Q: An arginine projects from a helix beside an exposed strand on the target, a universal stress protein from Nocardia tengchongensis. The binder is a 64-residue minibinder.

Target sequence: MLTIATQTPPHHRLYGTDLRGLHPDIDHAARAAATARSPIVVGTSGSPASLAAIDRAATLAALSGARLAIGCAYSPNRPADPAVDVLKSEAHLLFGCADADEILDAAHRQASRCGASEITCHPLEGSPTAALLRLAADTRAQLLVLGNTGDDTGNWLLRRIRRVLATTATDAIRQAPIDVLIVNKH

Starting binder: DKEEIRFYFQGDNPESFKFLYLLLIELKREIIENNDDDEEDIKSFEEMARAVIERYSEFVKRNR

Predicted complex (target, then binder):
Amino acid sequence: MLTIATQTPPHHRLYGTDLRGLHPDIDHAARAAATARSPIVVGTSGSPASLAAIDRAATLAALSGARLAIGCAYSPNRPADPAVDVLKSEAHLLFGCADADEILDAAHRQASRCGASEITCHPLEGSPTAALLRLAADTRAQLLVLGNTGDDTGNWLLRRIRRVLATTATDAIRQAPIDVLIVNKH
Amino acid sequence: DKEEIRFYFQGDNPESFKFLYLLLIELKREIIENNDDDEEDIKSFEEMARAVIERYSEFVKRNR
């Protein structure tokens, strides 16, 4: 597994970046992926990080001609804990298919604005990692895209809920047999 | 309000370089069009581009 991460030293020239290393053979291969049957799968919870992931996934789909499959996991049962129910929208915990449909409708519109043309939306029952991996396998996806939030604001209860959601990206990296793109918002 | 992007090579699919190349093109476009002179953003792009080029070169070498 290779992580391509960014670092900073002092550098004030845009062309100090050696963009000439971008090989023309890669450009040809990227254009040949147009209209590929294997989609990009992107997961969304409606969070700001997942919205950024939608932007990146939709832009890649538009540029490559790939299909975009948007997945949104939900729990089939309402929780017994009223505190979780009250924090549902803030913690991006989804219960019932109707909540997922609302999130997916918004994600579809956003992906369309980014230029993606062949978009499918998938409300998925179950835990986010398992549901998204199942969607990726079923669609024979080329790439899985997820958002991740490093948010440190909020109360102790909200941090507990966010910790559960934040593990989706980590679990996907461990388990996915396909490439994974993580979009972090800070 | 910063965005960090990480790509994890999990499969042995050469199609991966298509998405990485497109991502690099998009990131370069964003830096140029927004007149972004943030040293962190420029250096981050340089490191990502270098890593992609090196990995692509290794892939081509192994598959000759």
């Amino acid at each position: 597994m290779l992580t391509i991460a960014t670092q900073t030293p002092p550098h004030h020239r845009l062309y100090g970046t050696d963009l000439r290393g971008l090989h023309p053979d890669i450009d040809h291969a990227a254009r040949a992926a147009a209209t590929a049957r294997s989609p990009i799968v992107v997961g969304t919870s409606g969070s700001p990080a997942s919205l950024a992931a939608i932007d990146r996934a939709a832009t890649l789909a538009a540029l490559s001609g790939a299909r975009l499959a948007i997945g949104c996991a939900y729990s089939p049962n309402r929780p017994a804990d009223p505190a979780v129910d009250v924090l549902k929208s803030e913690a991006h915990l989804l219960f019932g298919c109707a909540d997922a449909d609302e999130i997916l409708d918004a994600a579809h519109r956003q992906a369309s604005r980014c230029g993606a043309s062949e978009i499918t939306c998938h409300p998925l029952e179950g835990s986010p990692t398992a549901a998204l991996l199942r969607l990726a396998a079923d669609t024979r996806a080329q790439l899985l895209v997820l958002g991740n939030t490093g948010d440190d604001t909020g109360n102790w209860l909200l941090r507990r809920i966010r910790r559960v959601l934040a593990t989706t990206a980590t679990d996907a990296i461990r388990q996915a047999p396909i490439d994974v793109l993580i979009v972090n918002k800070h | 309000d910063k965005e960090e992007i990480r790509f994890y090579f999990q499969g042995d699919n050469p199609e991966s370089f298509k998405f990485l190349y497109l991502l690099l093109i998009e990131l370069k476009r964003e830096i140029i069009e927004n007149n972004d002179d943030d040293e962190e953003d420029i250096k981050s792009f340089e490191e990502m581009a270098r890593a992609v080029i090196e990995r692509y070169s290794e892939f081509v070498k192994r598959n000759r």

How do the two meet?

A: That arginine, target R56, forms salt bridges with binder E3 and E30. The binder's strand pairs with the target's from V180 to H186, and its two helices cover the neighboring surface. All structures and binding outcomes here are computed predictions, not measurements. Each step alters the parent, meaning the best design so far.

Q: Step one makes K2H, Y8N and E30N in the binder. K2 and Y8 pair through their backbones with target H186 and V180, Y8 also rests on M1, I173 and I182, and E30 bridges to R56. Is the variant predicted to bind more strongly or more weakly than the parent?

A: Far more weakly, and it has no reliable placement on the target. Losing both an aromatic ring and a salt bridge could explain that, but the three replacements cannot be judged separately.

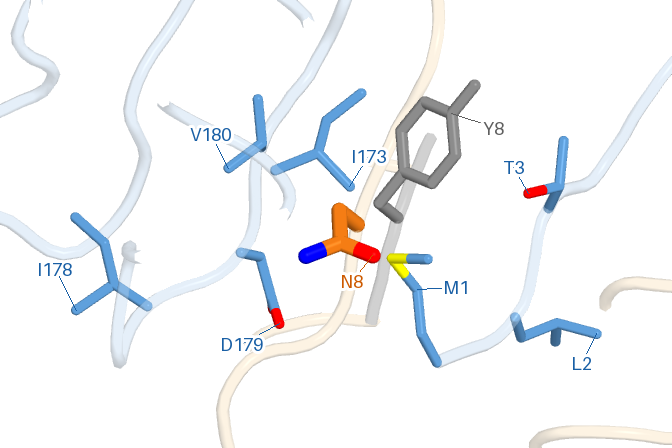
Y8N laid onto the parent's pose near target M1, I173 and V180, with the old side chain gray, the new one orange and target residues blue. Only one of the repeated predictions is pictured each time, with dashes for its possible hydrogen bonds; the text goes by what most predictions agree on, which may be fewer bonds.

Q: Step two is E3L, E40R and I42M. E3 bridges to target R56 and touches V183. In the second helix, E40 grazes target Q7 and I42 lies against R13 and L14. Would this disrupt binding?

A: Yes, predicted binding is worse, and the pose is uncertain. Leucine cannot pair with arginine's charge, which may matter, though the other replacements could contribute.

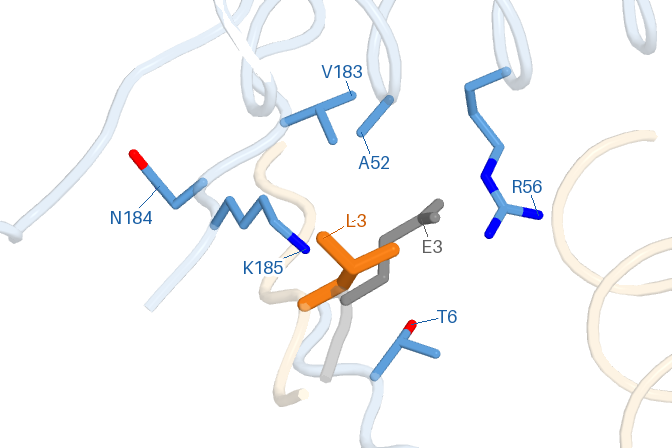
E3L near target R56, V183 and K185.

Q: Step three is F7S alone. This strand phenylalanine sits against target L143, D179 and L181. Is that likely to be harmful?

A: Yes, likely very harmful. No dependable complex emerges. Serine is small and polar, so it probably leaves bare the two leucines that the ring covers.

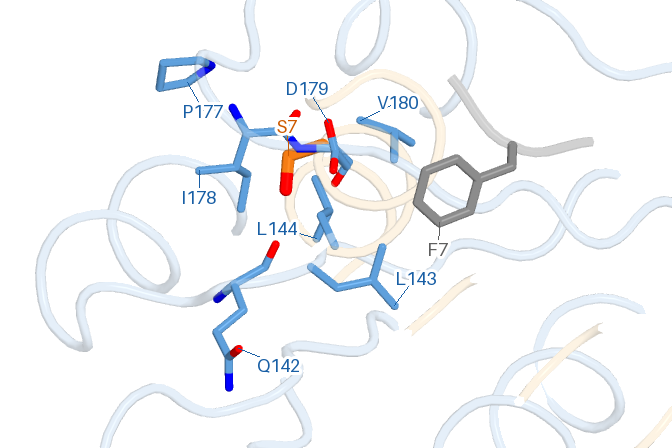
F7S laid onto the parent's pose near target L143, D179 and V180.

Q: Step four is S44K, where a serine in the second helix touches target T6. What is the verdict: help, hindrance or neither?

A: Neither, by prediction, so the parent stays. K44 finds no lasting partner and the pose moves. Binder Y8 picks up target Q7, for example, while Y21 loses I26 and D27. The serine's contact appears dispensable.

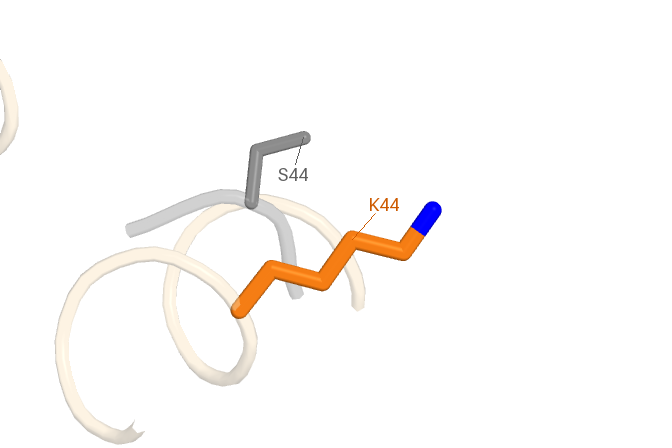
S44K with the old binder laid onto the new pose and no target residue close enough to draw.

Q: Step five pairs S44N, at that same contact with T6, with I53V, whose isoleucine only brushes target L22. How does the modelled interaction change?

A: It stays about level, and neither replacement is kept. N44 has no consistent contact, and V53 brushes target I26. As the binder shifts, Q10 gains a hydrogen bond to the backbone of target A176, while I31 and I42 leave L14. Both replaced positions seem peripheral.

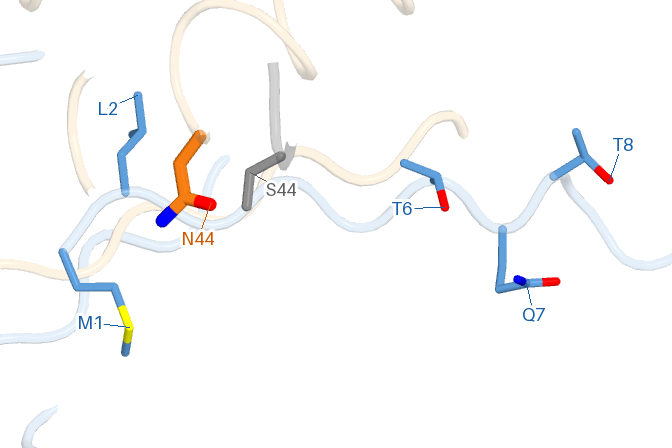
S44N near target T6, Q7 and T8.

Q: Step six combines E3R, Y8W and L24Y. E3 pairs with target R56, Y8 lies on M1, I173 and I182, and L24, in the first helix, touches target L22. Is predicted binding gained or reduced?

A: Reduced, with no trustworthy pose. R3 would put a positive charge beside R56, and the two larger rings might crowd their surroundings. Any of these could be responsible.

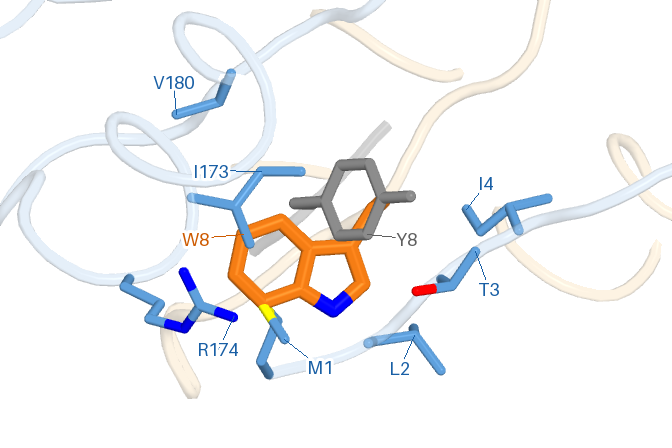
Y8W laid onto the parent's pose near target M1, I173 and V180.

Q: Step seven is E3P alone, replacing the strand glutamate that meets target R56 and V183. Stronger or weaker than the parent?

A: Weaker in the prediction, and its placement is unresolved. All three variants lacking E3 fare worse, consistent with a useful salt bridge. Proline also distorts strands, however, so this does not isolate the charge.

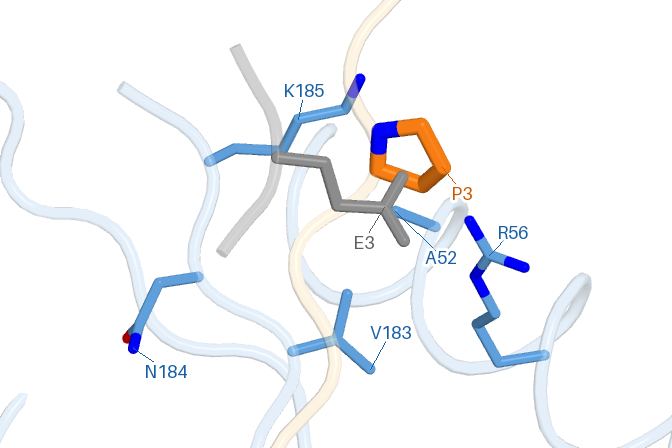
E3P laid onto the parent's pose near target R56, V183 and N184.

Q: Step eight is E4A with I32L. E4 pairs through its backbone with target N184 and hydrogen-bonds to H186. I32, in the first helix, has no regular partner. Would binding be disrupted?

A: No, predicted binding looks undisturbed, and the parent is retained. A4 keeps the N184 pairing and adds a backbone bond to target M1, while L32 stays unengaged. The pose moves, loosening contacts with target L14 and T6. Position 4 probably contributes mainly through its backbone.

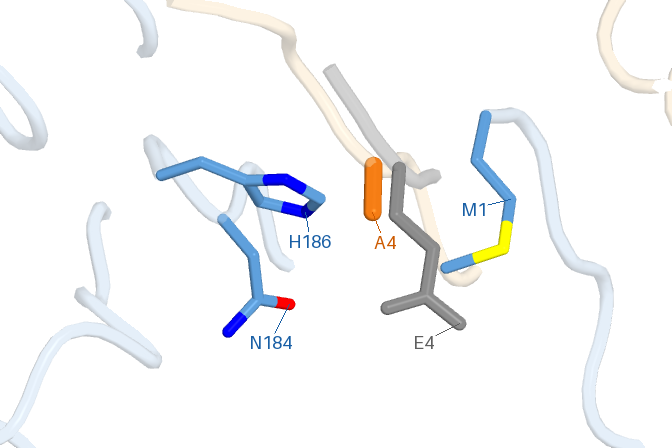
E4A near target M1, N184 and H186.

Q: Step nine is F19K. This first-helix phenylalanine nestles against target I40, Q142 and L143. Is harm likely?

A: Yes, severe harm is predicted, and the binder finds no convincing position. Lysine would bring a charge into a largely nonpolar patch without supplying the ring's broad surface.

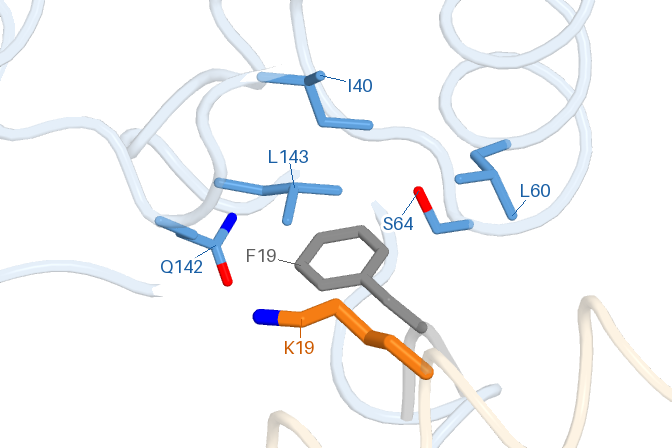
F19K laid onto the parent's pose near target I40, Q142 and L143.

Q: Step ten makes S16V, F19A and I42A. S16, in the first helix, hydrogen-bonds to target D179, F19 covers I40 and L143, and I42 meets R13 and L14. Help, hindrance or neither?

A: A large predicted hindrance, with the binding arrangement left in doubt. Valine lacks serine's hydroxyl, and both alanines remove nonpolar bulk. Losing the F19 ring fits the lysine result, but its share here is unknown.

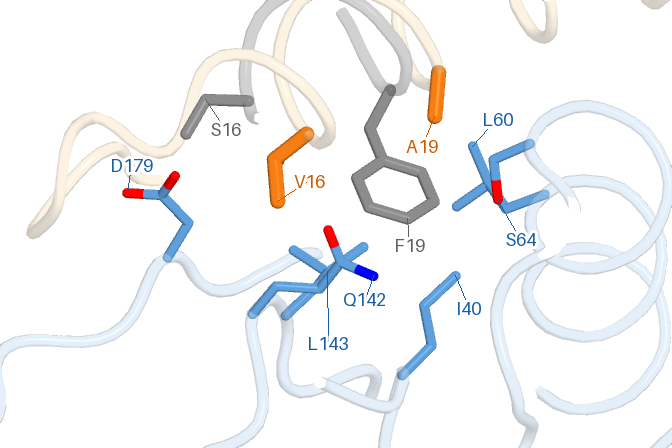
F19A and S16V near target I40, L143 and D179.

Q: Step eleven is L23G, E40M and I42P. L23, in the first helix, lightly touches target R56, L60 and L181. E40 skims Q7, and I42 rests on R13 and L14. What happens to the modelled interaction?

A: It is greatly diminished, and no pose is credible. Glycine and proline both tend to destabilize helices, so the binder's own fold may suffer.

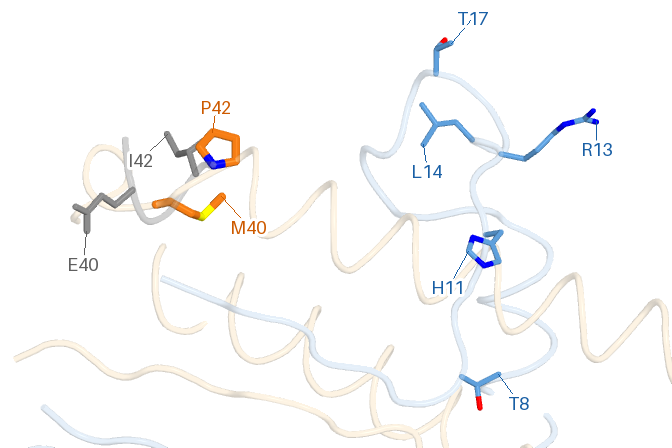
I42P and E40M near target R13, L14 and T17.

Q: Step twelve is D1S, at the binder's tip, where the aspartate just reaches target K185 and H186. Is binding expected to be gained or reduced?

A: Gained, and this becomes the parent. S1 makes the same faint contacts. Elsewhere, binder K18 gains a hydrogen bond to target Q142 and S44 leaves T6. The local contacts do not explain the improvement.

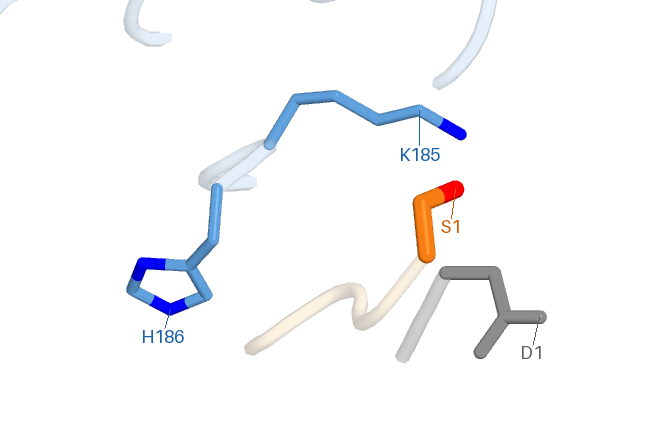
D1S beside target K185 and H186.

Q: Step thirteen adds E26L to that parent. E26, in the first helix, leans on target T59. Is the predicted binding stronger or weaker?

A: Weaker, so E26 stays. L26 touches both T59 and L63, while binder V52 loses target L22. An added nonpolar contact is no guarantee of improvement. Glutamate may better suit a spot near R56, though no salt bridge is seen from this position.

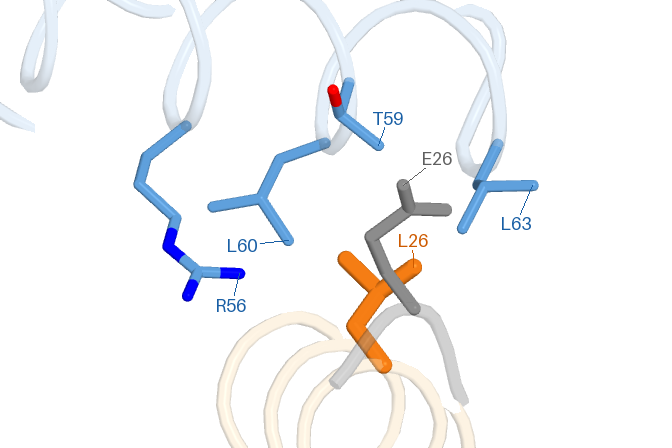
E26L near target R56, T59 and L63.

Q: Step fourteen is F9W with K18L. F9, in the loop after the strand, grazes target D179. K18 lies against A30 and A33 and hydrogen-bonds to Q142. Would these disrupt binding?

A: No, they enhance predicted binding, and both join S1 in the parent. W9 rests on target L165, while L18 gives up the hydrogen bond and only skirts R31 and S64. The pose shifts, with binder Q10 bonding to the backbone of target R174, E26 reaching L63 and Y21 leaving I26. The larger ring may supply useful packing, but neither replacement is tested alone.

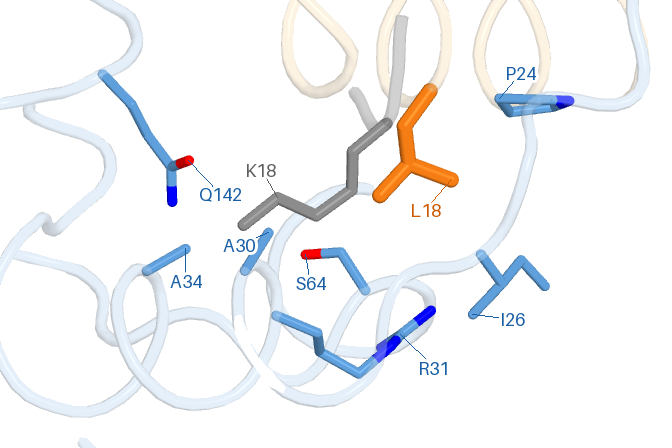
K18L near target A30, R31, S64 and Q142.

Q: Step fifteen is R6E, F7P and N13S. R6 pairs with target I182 and hydrogen-bonds to the backbones of L157 and R159. F7 covers L143, D179 and L181, and the loop residue N13 has no persistent contact. Is this likely to be harmful?

A: Yes, likely very harmful, with no well-defined complex, so the parent stands. Glutamate cannot donate arginine's side-chain hydrogen bonds, and proline removes the ring while probably bending the strand. That agrees with F7S without singling out one cause.

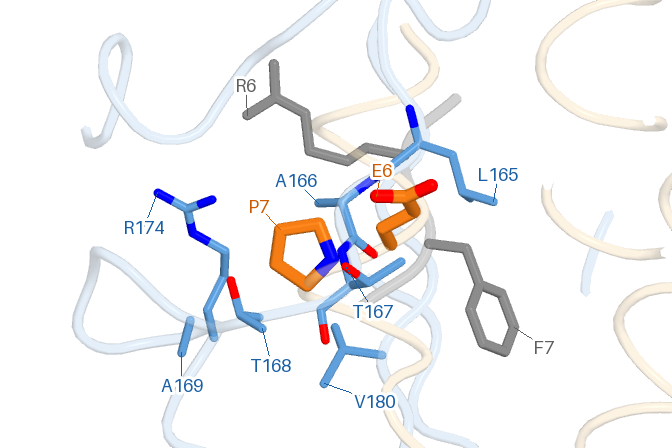
R6E and F7P laid onto the parent's pose near target L165, R174 and V180.

Q: Step sixteen is K2Y, Y8I and S44R. K2 pairs through its backbone with target H186. Y8 pairs with V180 and now lies against R174, V180 and I182, while S44 scarcely reaches I161. Help, hindrance or neither?

A: A predicted help, and all three are kept. Y2 and I8 preserve the backbone pairing, with Y2 now also lying against H186 and I8 against L158, V180 and I182. R44 has no stable partner. In the shifted pose, binder R6 bonds to target N155 and G11 to D179, while Q10 trades R174 and A176 for D179. Isoleucine suits strands and nonpolar neighbors, and tyrosine adds contact area, but the credit cannot be divided.

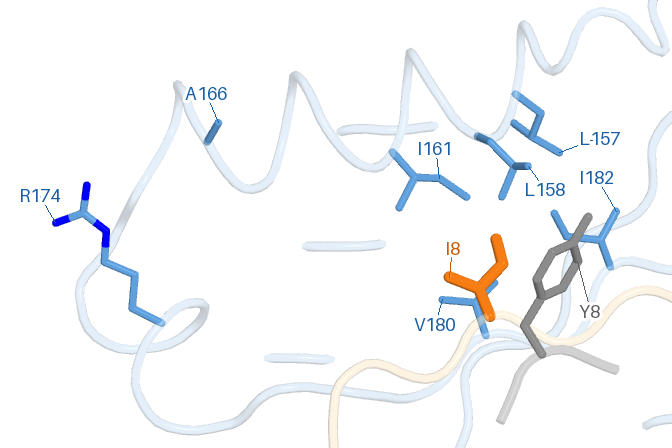
Y8I near target L158, V180 and I182.

Q: Which design comes out best overall?

A: The one carrying D1S, K2Y, Y8I, F9W, K18L and S44R. It is predicted to bind far better than the start, with a confidently modelled interface.

Final binder: SYEEIRFIWQGDNPESFLFLYLLLIELKREIIENNDDDEEDIKRFEEMARAVIERYSEFVKRNR

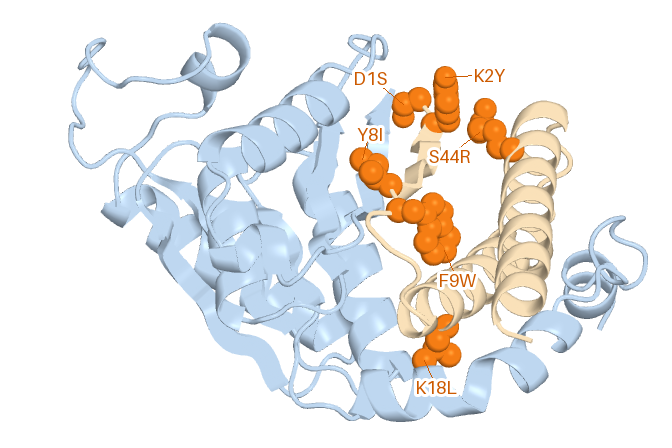
The whole final complex, with the target pale blue, the binder pale orange and side chains that differ from the start shown as orange spheres.

Q: What does this target want from a binder?

A: The predictions favor an unbroken strand, with binder positions 2, 4, 6 and 8 paired to target H186, N184, I182 and V180. Side chains at 2, 4 and 8 can vary, and the best design has an aromatic at 2 and a branched nonpolar residue at 8. The clearest preferences are for phenylalanine at 7, over target L143 and L181, and at 19, over I40, L60 and L143.

Around that core, they favor acidic residues at binder 3 and 30 facing target R56, although neither charge is tested cleanly, and glutamate over leucine at 26. In the final model, binder Q10, G11, N13 and S16 hydrogen-bond to target D179, while I31, I32, I42 and F45 gather around target L14. Position 44 tolerates several polar side chains.

The predictions argue against small or charged replacements for either phenylalanine and against proline in the strand. Less directly, they also disfavor helix-breaking residues and a positive charge facing R56.